Q: The target is a bacterial toxin of the RelE/StbE addiction module family: MNYRVLVADEAISDIFGLVQYIHTELCNPDAAEKLYHNLNREVKNMGDFPLKFADSGIKYRGYLIHKKVYEFYLIFYIINSEKQEVYVLRIIKDLMNWRKILNGTKVYYFSSYNQ

The starting binder is an antibody Fv: VH: EVQLVESGGGLVQPGGSLRLSCAASGFDFRAAEMNWVRQAPGKGLEWVGEIQNKFYDYTTHYAESVKGRFTISRDDSKNSLYLQMNSLKTEDTAVYYCARIPKGRVPLLGVKSESVPWGQGTTVTVSS VL: DIVMTQTPLSLSVTPGQPASISCKSSQSVQHSDDISLLNWVLQKPGQSPQRLIYEASNRYSGVPDRFSGSGSGTDFTLKISRVEAEDVGVYYCMQVYGLPTFGQGTKLEIK

In silico complex, binder last:
């Protein structure tokens, strides 16, 4: 299955924040660049098998938030099966309190939302 | 505070060139899709073009009226958006605004949205 | 490109009276099944544009509740339940379904 992937601005900000932390705080620009490339690819490929991964136990406006583990990160997304669309909401380091983050987010924006 | 500030406008002759800048603050510019919108004197608003963020490879789109003459670029390290205008025509005379134009949200979201205000604009006059 | 047509282009309203502005698109601006990607923008005299409505009917933060949007698909309406002097300006609809395009604008004046 090849679902169209839409990425929330919040998830994109998460990627840049994670990458900037490694670049600046850990002083490792090569690892930062590698992470960016790998996360970009993983997110863009979320449409291939979106029903394969576990749920988070959290719903967003009635939709089950799914979570995909990638290295030390969790990629959170929801699925519109009728439109064959995947909406990537957040990308959070797996040791953070992601339940609090997801329950606290009311709105997700998609700047590059296409028809 | 959240703001957009345009600069670089001025008087230029037809066929000339001009580069506009837009300084952004108070939001994560790296994730934003940015737009230029213009308004000719006494006329309505006209979308000029857009540039997507790095995640979408900085892809640009332009209105037909400016395609091939205008180039949008950005420097995320400086929180800055640019508009390079070449082969200027008198009909390019306008106030130019940079703006964040959210395209939409998934259908399941029904909550009020905060917005980045439009800037004050910068005036370009193309005149012999 | 998607053409946006506003009517009327000019509107003169007595304070306290309602106002209604129509916006029609040359093709549907409805995403999926539910959400029309139609915004309303106000430009007050001498000011930069400011956002009023997104997705046809949702007010931006700080927009008074006397402003309401409705419609779907190709036909949209902005209503002001009781016009105030501060509402003077030019109202634009804008679609963001495709590459953004604006209506011609509707100038609202107090009479």
């Amino acid at each position: 299955m090849n679902y169209r992937v839409l990425v929330a601005d919040e998830a994109i900000s998460d990627i840049f924040g994670l990458v900037q932390y490694i670049h600046t705080e850990l002083c490792n620009p090569d690892a930062a660049e590698k992470l960016y490339h790998n996360l970009n690819r993983e997110v863009k490929n979320m449409g291939d098998f979106p029903l394969k991964f576990a749920d988070s136990g959290i719903k967003y406006r009635g939709y089950l938030i799914h979570k995909k583990v990638y290295e030390f990160y969790l990629i959170f997304y929801i699925i519109n099966s009728e439109k064959q669309e995947v909406y990537v909401l957040r990308i959070i380091k797996d040791l953070m309190n992601w339940r609090k983050i997801l329950n606290g987010t009311k709105v997700y924006y998609f700047s590059s939302y296409n028809q | 505070e959240v703001q957009l500030v345009e600069s670089g406008g001025g008087l230029v002759q037809p066929g000339g060139s001009l580069r506009l800048s837009c300084a952004a603050s108070g939001f994560d510019f790296r994730a934003a899709e940015m737009n230029w919108v213009r308004q000719a004197p006494g006329k309505g608003l006209e979308w000029v073009g857009e540039i997507q963020n790095k995640f979408y490879d900085y892809t640009t789109h332009y209105a037909e009226s400016v395609k091939g003459r205008f180039t949008i670029s950005r420097d995320d390290s400086k929180n800055s958006l640019y508009l390079q205008m070449n082969s200027l025509k008198t009909e390019d005379t306008a106030v130019y605004y940079c703006a964040r134009i959210p395209k939409g949200r998934v259908p399941l979201l029904g909550v009020k949205s905060e917005s980045v205000p439009w800037g004050q604009g910068t005036t370009v006059t193309v005149s012999s | 490109d998607i053409v946006m047509t506003q009517t009327p282009l000019s509107l003169s309203v007595t304070p306290g009276q309602p106002a209604s502005i129509s916006c029609k698109s040359s093709q549907s601006v409805q995403h999926s099944d539910d959400i029309s990607l139609l915004n309303w923008v106000l430009q007050k005299p001498g000011q930069s544009p400011q956002r009023l409505i997104y997705e046809a009917s949702n007010r931006y933060s700080g927009v008074p509740d006397r402003f309401s949007g409705s419609g779907s698909g190709t036909d949209f309406t902005l209503k002001i339940s009781r016009v105030e002097a501060e509402d003077v300006g030019v109202y634009y609809c804008m679609q963001v379904y495709g590459l953004p395009t604006f209506g011609q604008g509707t100038k609202l004046e107090i009479k």

How does it sit on the toxin?

A: All structures and outcomes here are computed, not measured. Numbering runs sequentially along each chain, and binder residues are labelled heavy or light. Heavy CDR-H1 and CDR-H2 lie against target helices bearing I12, F16 and N40. In CDR-H3, heavy R100 forms a salt bridge with target D9, and the loop continues along the target strand from V107 to F110. Light CDR-L1 meets target K83 and Y113.

Q: With that as the reference, can light L37F be regarded as beneficial for engaging the target?

A: No, it is predicted to be inconsequential. Leucine and phenylalanine both rest against target Y113, so the aromatic ring seems to add little at this CDR-L1 position.

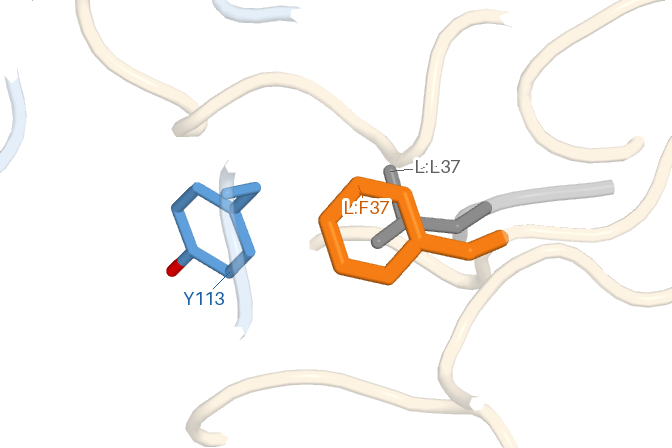
Light L37F beside target Y113, with the old side chain gray, the new one orange and the target blue. These views use one predicted model apiece and draw its polar contacts as dashes; the text goes by what most predictions agree on, which may be fewer bonds.

Q: Up, down or flat: how does heavy F55L affect binding?

A: Predicted binding goes far down. In CDR-H2, the phenylalanine nestles among target V7, I12, I15, N40, V43 and K44. The leucine candidate cannot be placed reliably, so its contacts are unknown, but a smaller side chain probably underfills this largely hydrophobic pocket.

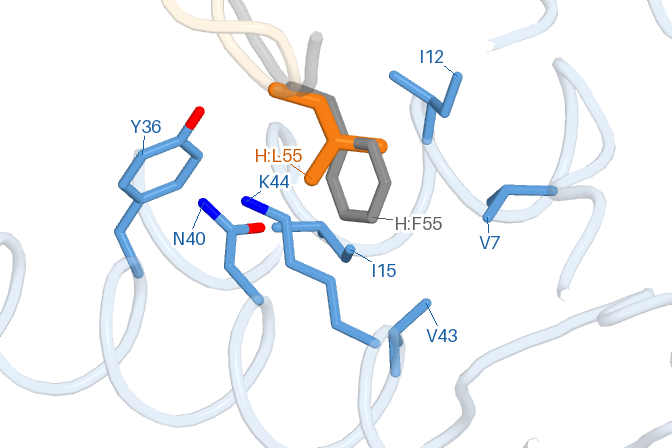
Heavy F55L among target V7, I12, I15, N40, V43 and K44.

Q: Would the antibody bind better or worse after heavy G104L?

A: Better, by prediction, and this candidate becomes the reference. The backbone hydrogen bond to target F110 persists, while the new side chain reaches target Y87. Heavy K103 and L108 also gain backbone bonds to target F110 and K106, respectively. Added packing and closer pairing with the strand plausibly outweigh the contacts lost at heavy V111 and light L37.

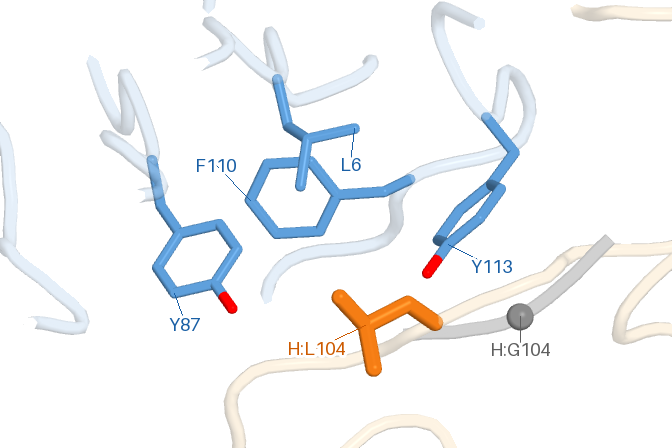
Heavy G104L with target L6, Y87, F110 and Y113.

Q: Suppose heavy L109E is added. Does that make a poorer binder?

A: No, a better one is predicted, and the reference now carries it too. Neither the leucine it replaces nor the glutamate holds a steady target contact, and the only gain is a backbone hydrogen bond from heavy K54 to target Y36. The contacts do not really explain the result, though a charged residue may suit an exposed position better.

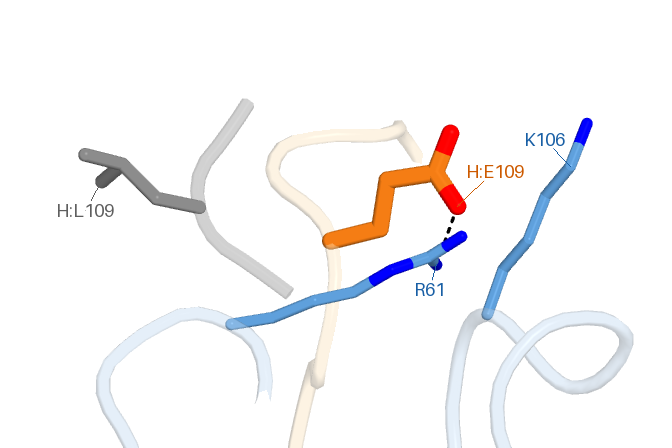
Heavy L109E near target R61 and K106, with the previous binder overlaid on the new pose.

Q: Can heavy F55K be considered beneficial?

A: No, it is predicted to be highly detrimental. The ring that fits between target I12, I15 and V43 is gone, and no dependable pose emerges. Like leucine, lysine lacks that broad, flat surface, and burying its charge probably costs something as well.

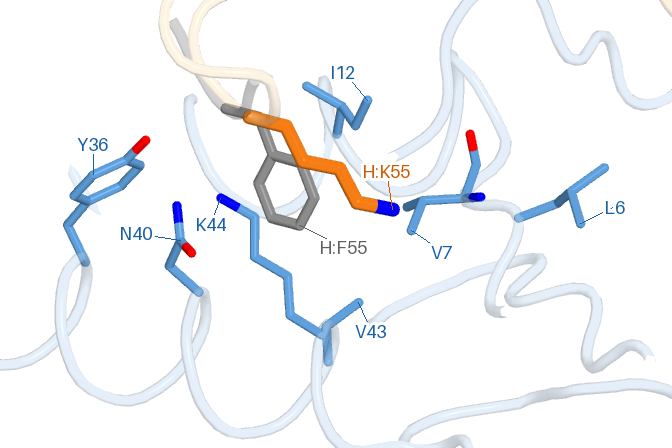
Heavy F55K overlaid on the earlier pose, with target V7, I12, Y36, N40, V43 and K44.

Q: Is binding up, down or flat with heavy V106L?

A: Up in the prediction, so this mutation joins the reference. Valine touches target Y63 and F110, with a backbone bond to target Y108. Leucine keeps the latter two contacts, reaches target R61 and Y87, and bonds through its backbone to target Y60. The backbones of heavy P107 and L108 also gain bonds to that target loop. A few contacts elsewhere lapse, but the longer side chain appears to seat CDR-H3 better between strand and loop.

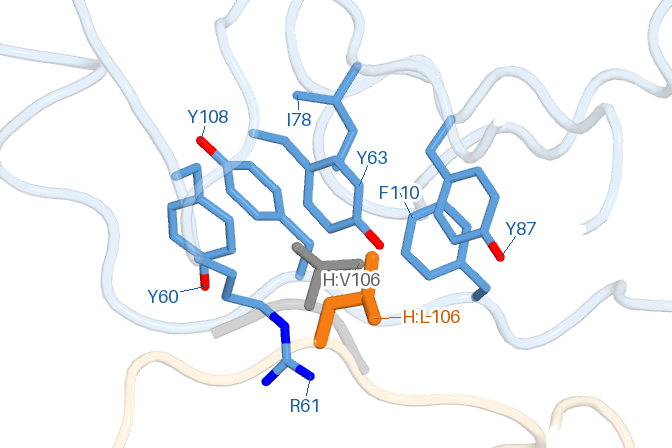
Heavy V106L among target Y60, R61, Y63, Y87, Y108 and F110.

Q: Would binding be better or worse after heavy D28S?

A: Worse, according to the prediction, so aspartate stays. Both residues hydrogen-bond to target S13 from CDR-H1, although heavy F55 loses a backbone bond to target N40. The carboxylate may be a stronger partner for the target hydroxyl than a neutral serine is.

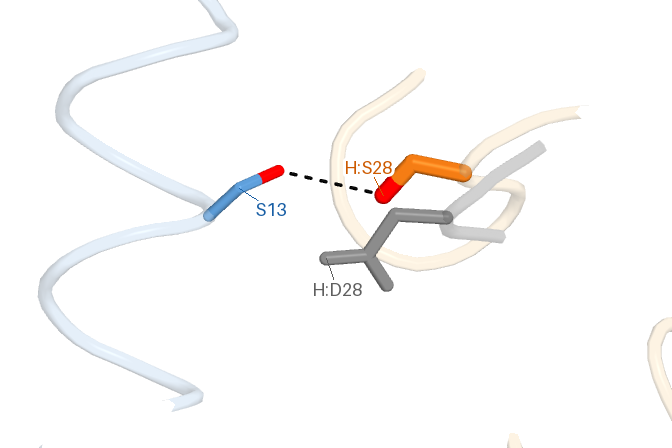
Heavy D28S beside target S13.

Q: Suppose light H31Y is present. Is the binder poorer?

A: No, it is expected to be about as good as before, and the reference stands. Histidine hydrogen-bonds to target E85, Y87 and Y113. Tyrosine keeps only the first bond and leans on target K83, while light Y97 gains a backbone bond to target Y113. The exchange looks roughly even.

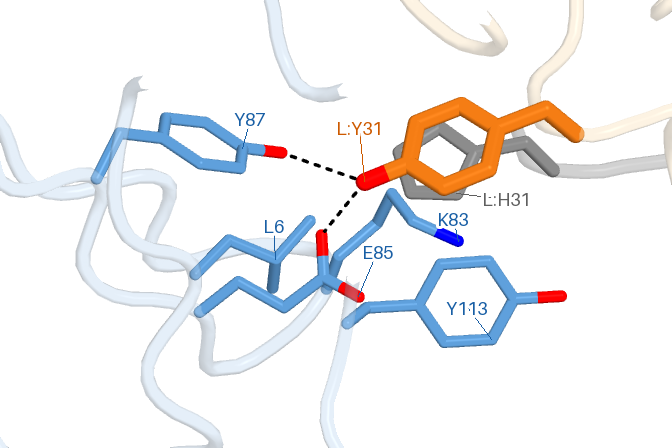
Light H31Y with target K83, E85, Y87 and Y113.

Q: Does heavy Q52N benefit engagement of the target?

A: No, its predicted effect is negligible. Glutamine only grazes target S112, whereas the shorter asparagine hydrogen-bonds to it. Heavy E33 meanwhile loses contact with target S111. A surface hydrogen bond competes with water, which may limit its value.

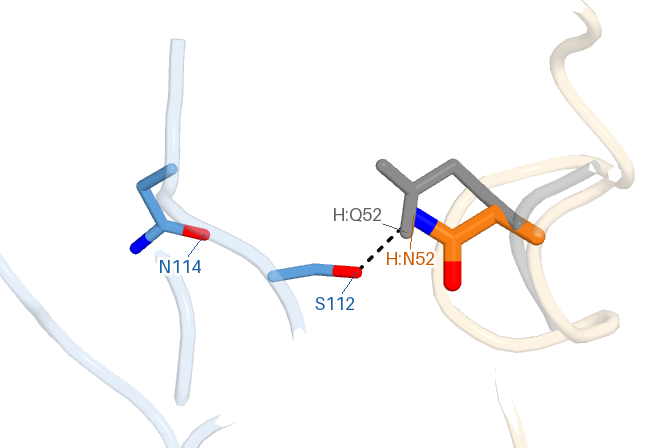
Heavy Q52N near target S112 and N114.

Q: Up, down or flat for heavy L104P?

A: Sharply down, as modelled. In the reference, leucine lies against target F110 and pairs with its backbone. Proline loses both interactions and touches target Y109 instead, while heavy K54, F55 and Y56 each lose a contact. With no amide hydrogen and a constrained backbone, proline probably disrupts the strand pairing that both glycine and leucine allow.

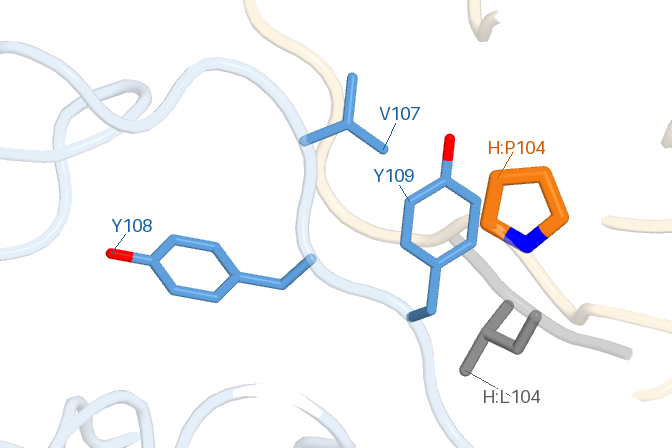
Heavy L104P with target V107, Y108 and Y109, the previous binder overlaid on the new pose.

Q: Would the antibody bind better or worse with heavy R105L?

A: Neither, the prediction is similar. Both side chains lie against target Y109, which suggests that arginine's hydrocarbon stem matters more here than its charge. Contacts gained elsewhere bring no clear advantage, and the reference keeps arginine.

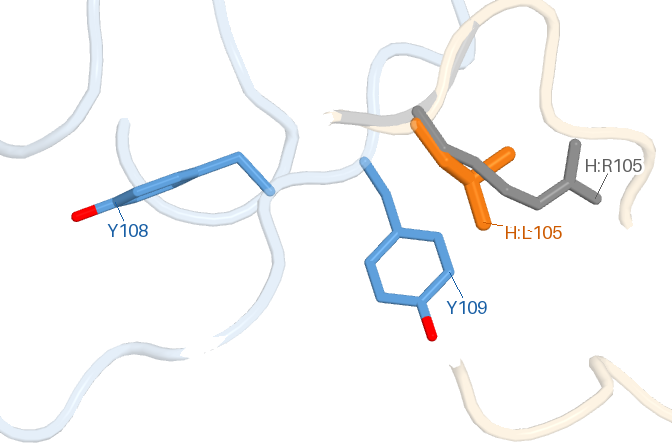
Heavy R105L beside target Y108 and Y109.

Q: If light S32T is present, does binding suffer?

A: No, predicted binding stays about level. Serine brushes target K83, and threonine, with its extra methyl group, meets it more fully. That small peripheral contact apparently counts for little.

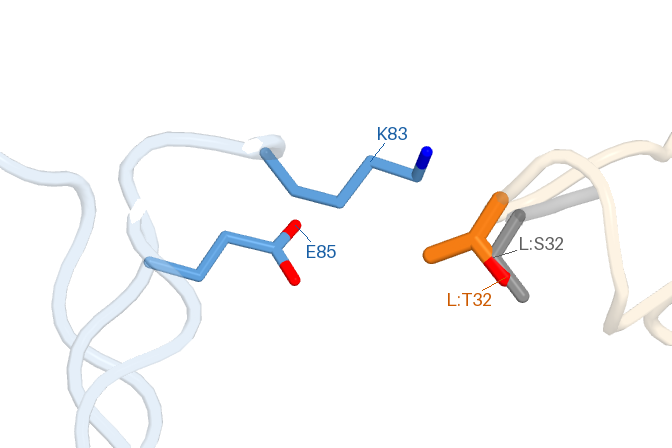
Light S32T near target K83 and E85.

Q: Can heavy S113P be regarded as helpful?

A: No, it is computed to make little difference. In the reference, serine only skims target Y109, and proline is similarly loose against target V107 and Y109. This part of CDR-H3 has no backbone bond to the target to lose, which may be why it tolerates proline.

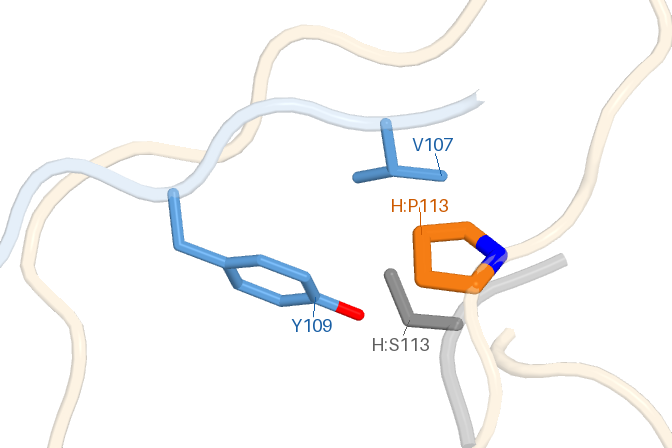
Heavy S113P near target V107 and Y109.

Q: Does heavy Y56K send binding up or down, or leave it flat?

A: Down, by prediction. Tyrosine rests on target I12 and S112. Lysine forms hydrogen bonds with the serine but abandons the isoleucine, and heavy F55 and P107 lose backbone bonds to target N40 and R61. The new polar contacts seem a poor substitute for a ring covering hydrophobic surface.

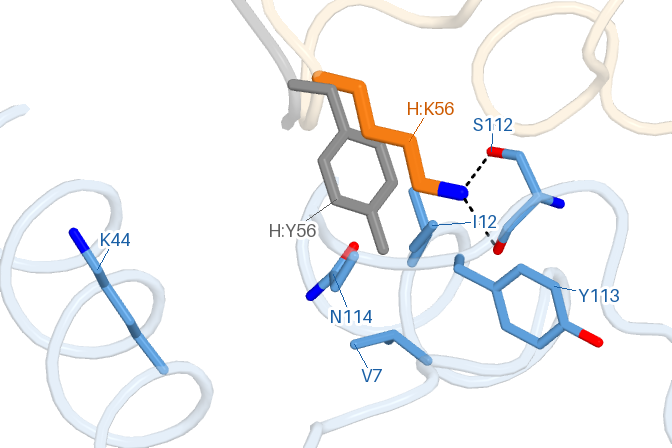
Heavy Y56K with target V7, I12, K44 and S112.

Q: Suppose the candidate carries heavy P107D. Is it a poorer binder?

A: No, it is modelled as about equal, and the reference is unchanged. Both residues touch target V107, while the backbone bond moves from target R61 to Y63. Heavy L108 gains packing as heavy L106 loses its hold on target Y60 and R61, so the rearrangements appear to cancel.

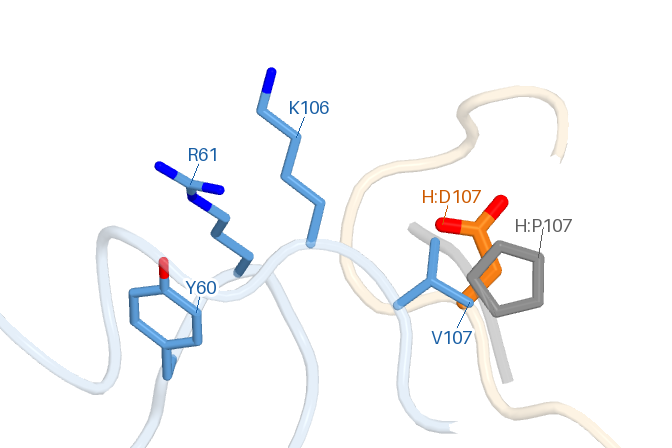
Heavy P107D among target Y60, R61, K106 and V107.

Q: Which candidate ranks highest overall?

A: Heavy G104L+V106L+L109E, which has a confidently modelled interface and is predicted to bind far better than the start: VH: EVQLVESGGGLVQPGGSLRLSCAASGFDFRAAEMNWVRQAPGKGLEWVGEIQNKFYDYTTHYAESVKGRFTISRDDSKNSLYLQMNSLKTEDTAVYYCARIPKLRLPLEGVKSESVPWGQGTTVTVSS VL: DIVMTQTPLSLSVTPGQPASISCKSSQSVQHSDDISLLNWVLQKPGQSPQRLIYEASNRYSGVPDRFSGSGSGTDFTLKISRVEAEDVGVYYCMQVYGLPTFGQGTKLEIK

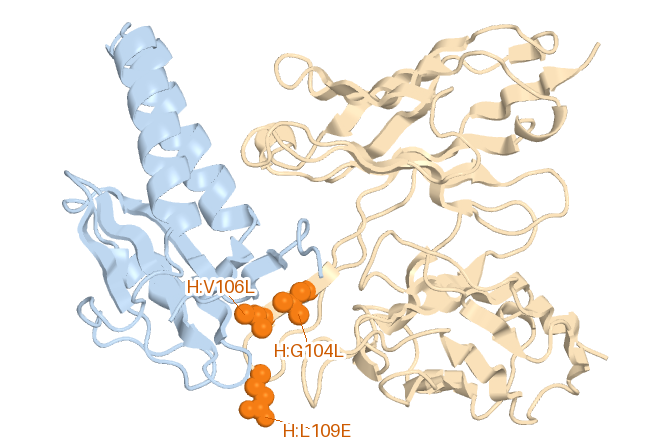
The whole final complex, with the target pale blue, the binder pale orange and the side chains of heavy G104L+V106L+L109E as orange spheres.

Q: What does this target want from a binder?

A: The predictions favor a hold on two surfaces. On the helical face, they favor aromatic rings, with heavy F55 in the pocket around target I12, I15 and V43, and heavy Y56 beside it. Aspartate is preferred to serine at heavy 28, opposite target S13. The salt bridge from heavy R100 to target D9 persists, though no candidate tests it.

Along the target strand, they favor leucines at heavy 104 and 106, combining backbone pairing to target F110 and Y108 with hydrophobic packing around target F110 and Y87. Glutamate is preferred to leucine at heavy 109, for uncertain reasons. The mutations tried at heavy 52, 105, 107 and 113 and in light CDR-L1 matter little, even when they add a contact. The changes to avoid, on these predictions, are leucine or lysine at heavy 55, proline at heavy 104 and, less severely, lysine at heavy 56 or serine at heavy 28.